Scientist: The target is the ribonuclease E inhibitor RraB from a Chloroflexota bacterium: MGWLFRKKPAASGTAAMDSMVLGQLHKAGSDLAQPHEVDNFLYFPDETTARLAADRLRTSSNTVDVAPGAKGRDWCLKAVVVVIPTPQNIAEMRARMEAVAHALKGDYDGWGAPIVPKP

The starting binder is a nanobody, numbered sequentially rather than by an antibody scheme: QVKLEESGGGLVQAGGSLRLSCAASERTSGIANMAWFRQAPGAEREFVAVINLRTGFTYYADSVKGRFTISRDNAKVTVYLQMNNLKREDTAVYFCAVSTRISLSPSDRFFDYWGQGTQVTVSS

The predicted pose of the binder on its target:
């Protein structure tokens, strides 16, 4: 059952899903003009591959952590990206995560963000 | 630490109904989403439904749409899963989970705290 949101592929499907999450953040009271610590999860078949992905994704503005997956069959990479969550910034972030996952035969499992309240 | 307690499971005949409850500890004010997952014997844990505690937004797995309803009582920090028209394939241990993130991913890795589970058994 992985993460599958194929209900409404308006433009590319993934843009529609990003828009839904951004809408829910806004409705929940998040100030989308502020930076958010956005969690991203990727999965890889082994530790070596996950750590290669982590090296490709690590920057001064994000953190990456590699751990065994909960089910023991794969390795999880958590990347926390600090970004102002405009539609363009989220799309660029997701495209980078998807590209790294594809290049290393992993899976990108999606993103989530905390509520950052307005002042 | 958030503690979660599920209740309301049991044995029910196919076509019947059950209502599950999940009560969270008083330290859940940072919670964005609460969800139900389930795990049948020999299967992977799968997403069932999620509700955003601030907005009331809900999302359901395709297999339960139209039959299950997730709802909330924010005064008690409690969520419910109303399960109608139950089928044998709904037999599973049902888990409550909470997250401090807003996400549409059905992945269990977005959820920080988990209950111990409550058994639902649907008989013929």

How does it sit?

Colleague: Mostly through CDR3. Its I102 lies against target Q24, L25 and I115 and makes a backbone hydrogen bond with A113. Binder L104 covers target M20 and V21, binder R101 forms a salt bridge with target D39, and binder R109 and F110 rest on target F41. CDR2 meets the target helix around Q24, and framework E44 pairs with target R73. These structures and all the outcomes are predictions, with no measurements behind them.

Scientist: Does the nanobody bind better with S105K?

Colleague: No, predicted binding is about the same. The serine's hydrogen bond to the backbone of target D109 goes, and lysine only grazes that residue. Binder R109 also loses its bond to target Y43. The starting design remains the current lead.

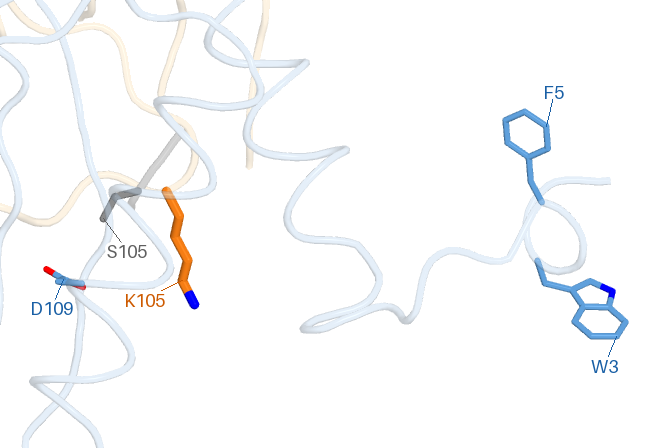
S105K near target W3, F5 and D109, with the old side chain gray, the new one orange and target residues blue. Each close-up shows one of several predicted models, with close polar atoms joined by dashes; some don't hold up in repeat predictions, and the text doesn't count them.

Scientist: What would you anticipate from F57S in CDR2?

Colleague: Essentially no change in predicted binding, so the swap is dropped. The ring's packing on target Q24 disappears, and binder T55 and I102 lose some contacts. Binder N33, V50 and Y59 pick up target W3, which may compensate.

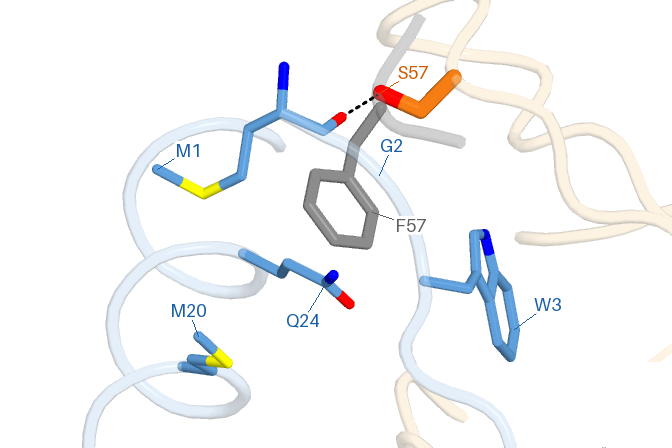
F57S with target W3, M20 and Q24.

Scientist: Do T100A and S103D together in CDR3 weaken or strengthen the grip?

Colleague: They weaken the modelled grip. Position 100 hardly meets the target either way, while position 103 loses its hydrogen bond to the backbone of target W111. Binder R101 also ends up near target K78, another positive charge. Repulsion could contribute, but this step cannot separate the swaps.

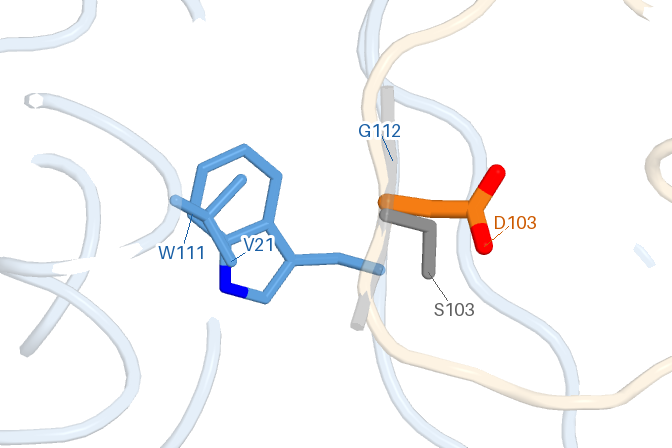
S103D with target V21, W111 and G112.

Scientist: Is the Y59F variant a weaker or stronger partner?

Colleague: Neither, by prediction. This CDR2 tyrosine only brushes target K7, and without its hydroxyl it keeps no steady contact. Binder E44 gains a salt bridge to target K71, while binder T55 loses its bond to target Q24. The current lead stands.

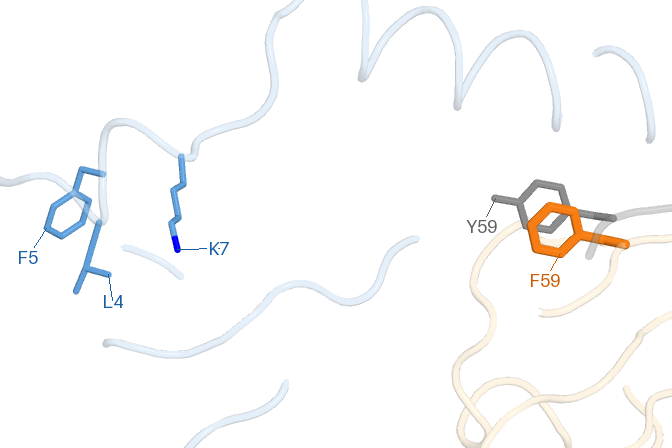
Y59F with target L4, F5 and K7.

Scientist: Is the R109M version a better binder than the current lead?

Colleague: No, they are computed to be on par, so arginine stays. It packs against target F41 and Y43 and hydrogen-bonds to Y43, whereas methionine lies against target F41 and C76. Nonpolar contact may offset the lost bond.

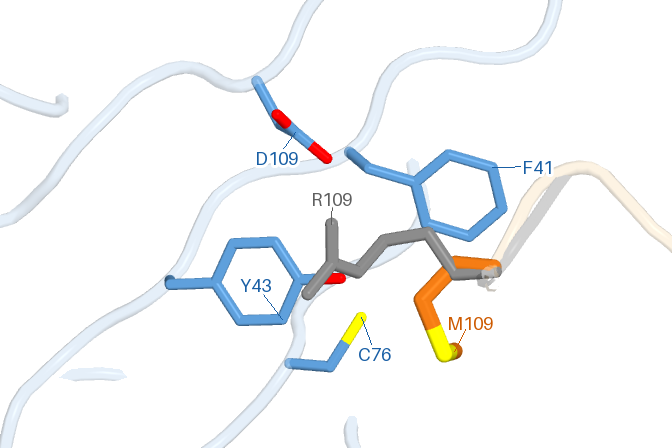
R109M with target F41, Y43 and C76.

Scientist: Does it bind better with F57L and F110L?

Colleague: No, it is predicted to bind worse. In the current lead, F57 rests on target Q24, and F110 covers target F41 and the strand from G110 to G112. The variant cannot be placed reliably, so there are no new contacts to explain the decline or single out either leucine.

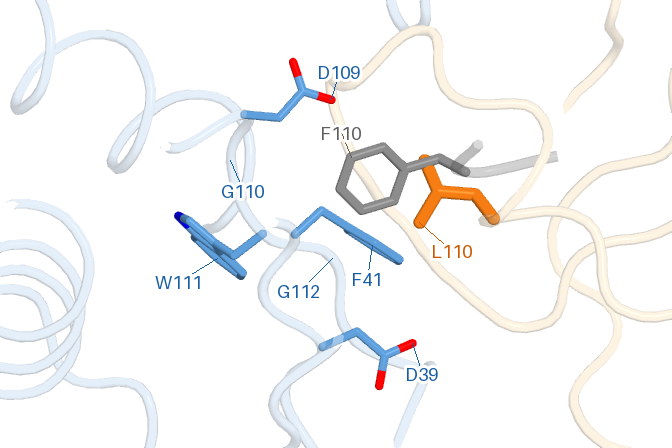
F110L with target F41, G110, W111 and G112.

Scientist: What outcome would you expect from I102M?

Colleague: Essentially no change in computed binding. Methionine keeps the contacts with target Q24, L25 and I115 and adds V21, and the backbone bond to target A113 survives. The site seems to accept either hydrophobic side chain, and isoleucine stays.

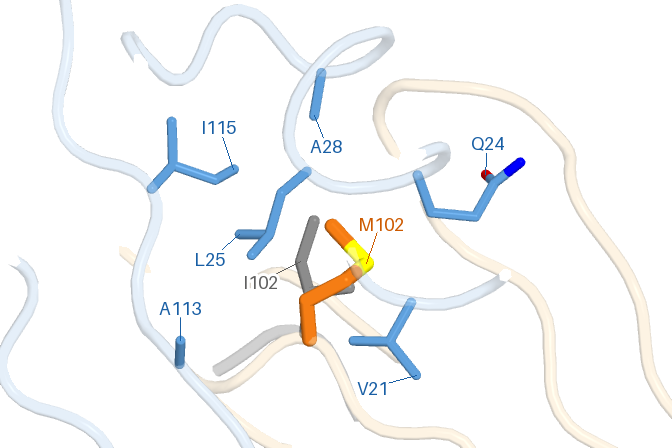
I102M with target V21, Q24, L25, A113 and I115.

Scientist: Does S105G loosen or tighten the hold?

Colleague: Neither, the predicted hold is essentially unchanged. Glycine gives up the bond to the backbone of target D109 and just skims target F5. Binder S103 also loses its bond to target W111, and binder L104 leaves target V21. The contacts don't explain why this costs so little. Serine stays.

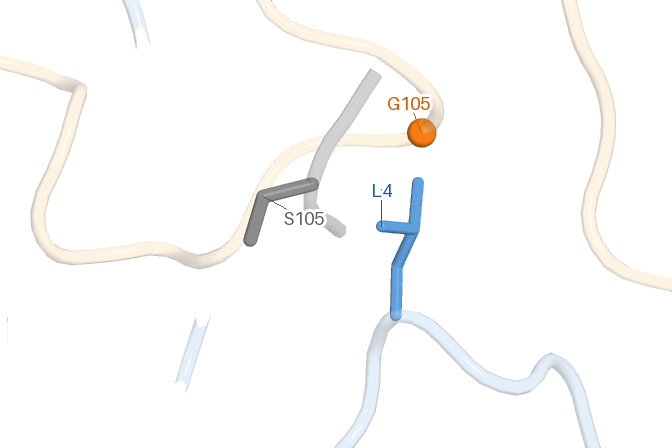
S105G near target L4, with the old binder laid onto the new pose.

Scientist: Does S107T in CDR3 make a weaker or stronger partner?

Colleague: Apparently neither, in the prediction. Threonine keeps the hydrogen bond to target D109 and adds one to target Y43, but binder R109 loses its hold on that tyrosine. It looks like an even trade, and the swap is not kept.

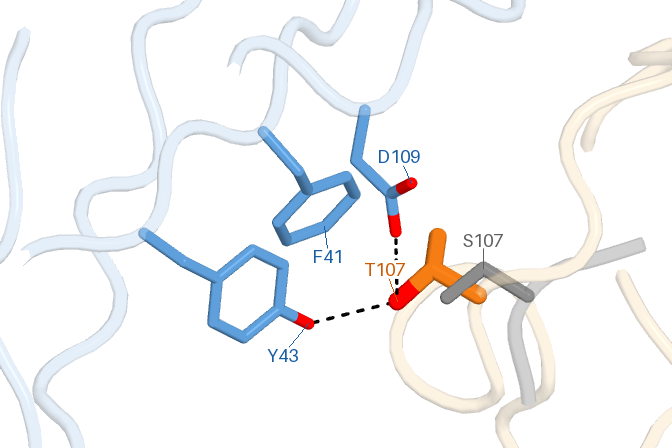
S107T with target F41, Y43 and D109.

Scientist: Does F57S combined with D108Q beat the current lead?

Colleague: No, their predicted binding is on par, and neither swap is kept. Position 57 again gives up target Q24, and binder T55 loses its bond there. In CDR3, position 108 merely exchanges a glancing contact with target K71 for one with A70.

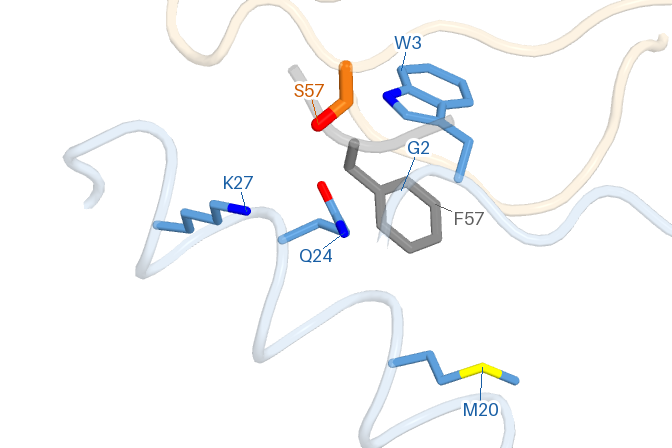
F57S with target W3, M20, Q24 and K27.

Scientist: Does the nanobody bind better with S107R and F110H?

Colleague: Yes, predicted binding is better. Arginine trades the serine's hydrogen bond to target D109 for packing against target Y43 and D109 and a salt bridge with target D74. Histidine gives up the target's G110 to G112 stretch but still meets F41, and it hydrogen-bonds to target D109, as binder S105 now does. The pair plausibly suits this acidic and aromatic patch, though neither swap can take the credit alone. Both enter the current lead.

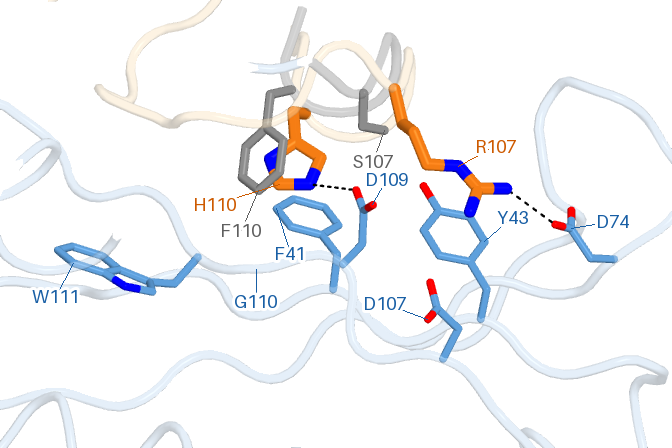
F110H and S107R with target F41, Y43, D74 and D109.

Scientist: What would you anticipate from N52L in CDR2?

Colleague: A large improvement in predicted binding. Asparagine has no lasting target contact, whereas leucine settles against target Q24. Binder T55 regains a hydrogen bond to Q24 lost in the previous step, and binder F57 reaches target M20. Glutamine has a nonpolar stem beneath its amide, so leucine may fill a gap there and seat the loop on the helix. The swap is carried forward.

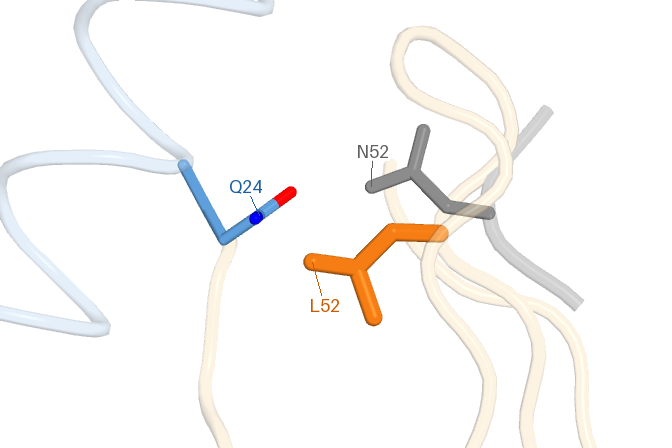
N52L with target Q24.

Scientist: Does R109E weaken or strengthen the grip?

Colleague: It strengthens the computed grip. Glutamate keeps the packing against target F41, Y43 and C76, and replaces arginine's bond to the backbone of target P68 with bonds to Y43 and the backbone of A70. A carboxylate can accept hydrogen bonds from a tyrosine hydroxyl and a backbone amide. Since methionine is neutral in the earlier background, these bonds may matter more than simply removing the positive charge. E109 joins the current lead.

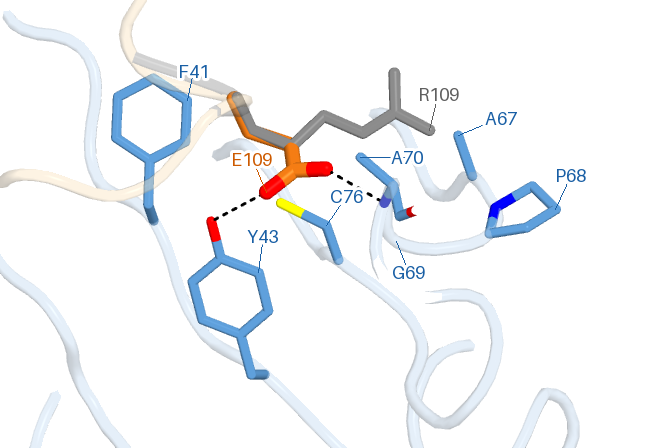
R109E with target F41, Y43, P68, A70 and C76.

Scientist: Is the F57W variant a weaker or stronger partner?

Colleague: Neither, as modelled. Tryptophan retains target Q24 but not M20, and binder L104 loses contact with target M17. The larger ring offers no evident advantage, so phenylalanine stays.

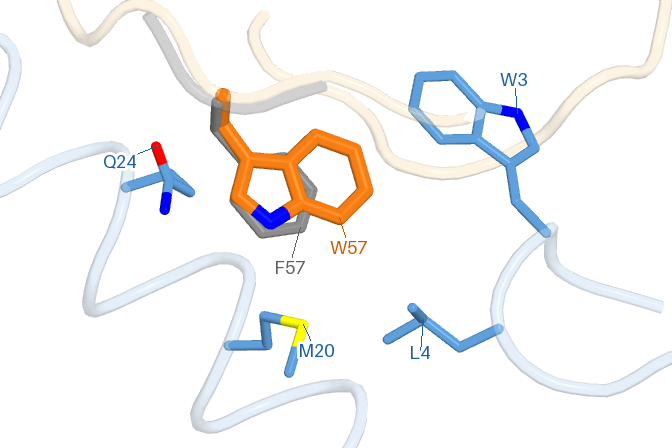
F57W with target W3, M20 and Q24.

Scientist: Is F57S, in this background, a better binder than the current lead?

Colleague: No, they are predicted to be on par. Serine replaces the packing against target M20 and Q24 with a hydrogen bond to Q24. The position seems tolerant of very different sizes, and the current lead is unchanged.

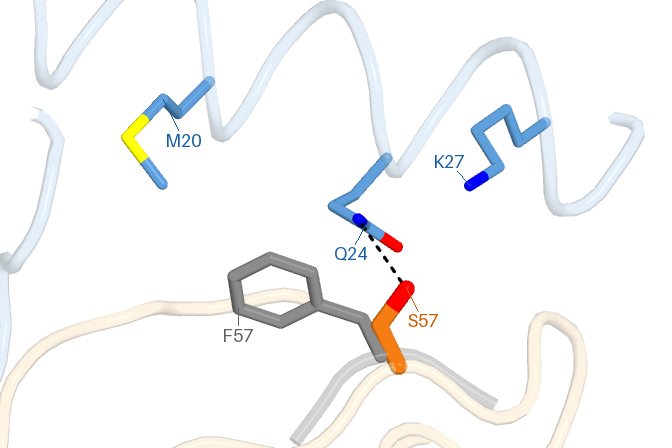
F57S with target M20, Q24 and K27.

Scientist: Does it bind better with T55F and E109F?

Colleague: No, predicted binding is far worse. In the current lead, T55 hydrogen-bonds to target Q24 and nestles against K27 and A28, while E109 bonds to target Y43 and A70. Phenylalanine is bulky, and its side chain cannot make those bonds. That is a possible cause, but the variant has no trustworthy placement, and either swap or both could be responsible.

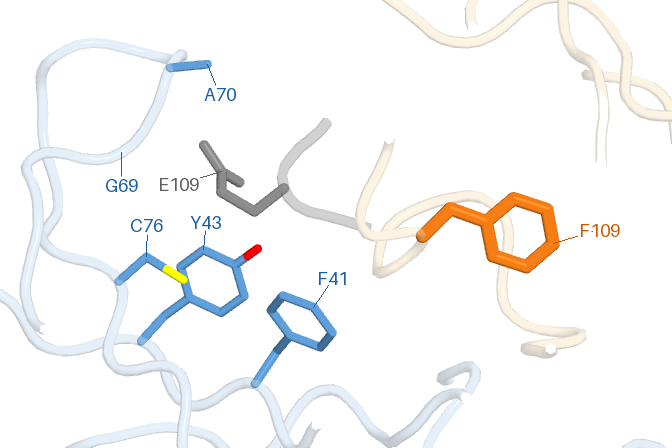
E109F with target F41, Y43, A70 and C76, with the variant laid onto the earlier design's pose.

Scientist: Which design comes out best overall?

Colleague: The one carrying N52L, S107R, R109E and F110H, predicted to bind far better than the start, with a confidently modelled interface: QVKLEESGGGLVQAGGSLRLSCAASERTSGIANMAWFRQAPGAEREFVAVILLRTGFTYYADSVKGRFTISRDNAKVTVYLQMNNLKREDTAVYFCAVSTRISLSPRDEHFDYWGQGTQVTVSS

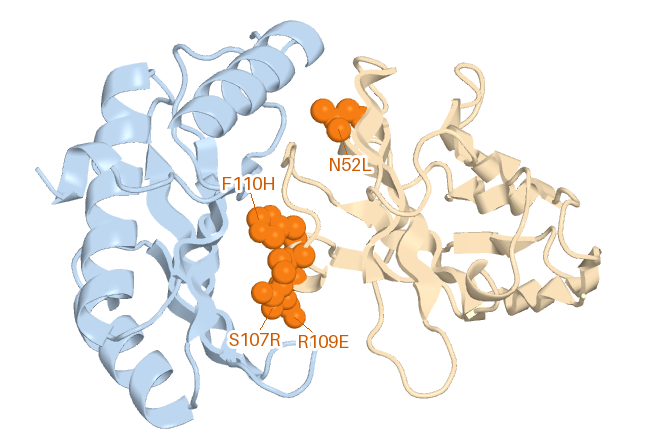
The final complex, with the target pale blue, the binder pale orange and side chains that differ from the start as orange spheres.

Scientist: So what does this target want from a binder?

Colleague: Along the target helix, the predictions favor leucine at binder position 52 against Q24, the largest gain from a single swap, with the small, hydrogen-bonding T55 nearby. Hydrophobic side chains at binder 102 and 104 cover the same helix. Binder R101 and E44 supply salt bridges to target D39 and R73, although no swap tests those two or L104.

Around target F41 and Y43, the predictions favor side chains that both pack and make polar bonds. That means glutamate at binder 109, together with the pairing of arginine at 107 for target D74 and histidine at 110 for target D109.

The single swaps at binder 57, 59 and 105 leave predicted binding about where it was. The combinations to avoid, as modelled, are T100A with S103D, F57L with F110L, and above all T55F with E109F, which puts bulky nonpolar rings in place of two hydrogen-bonding side chains.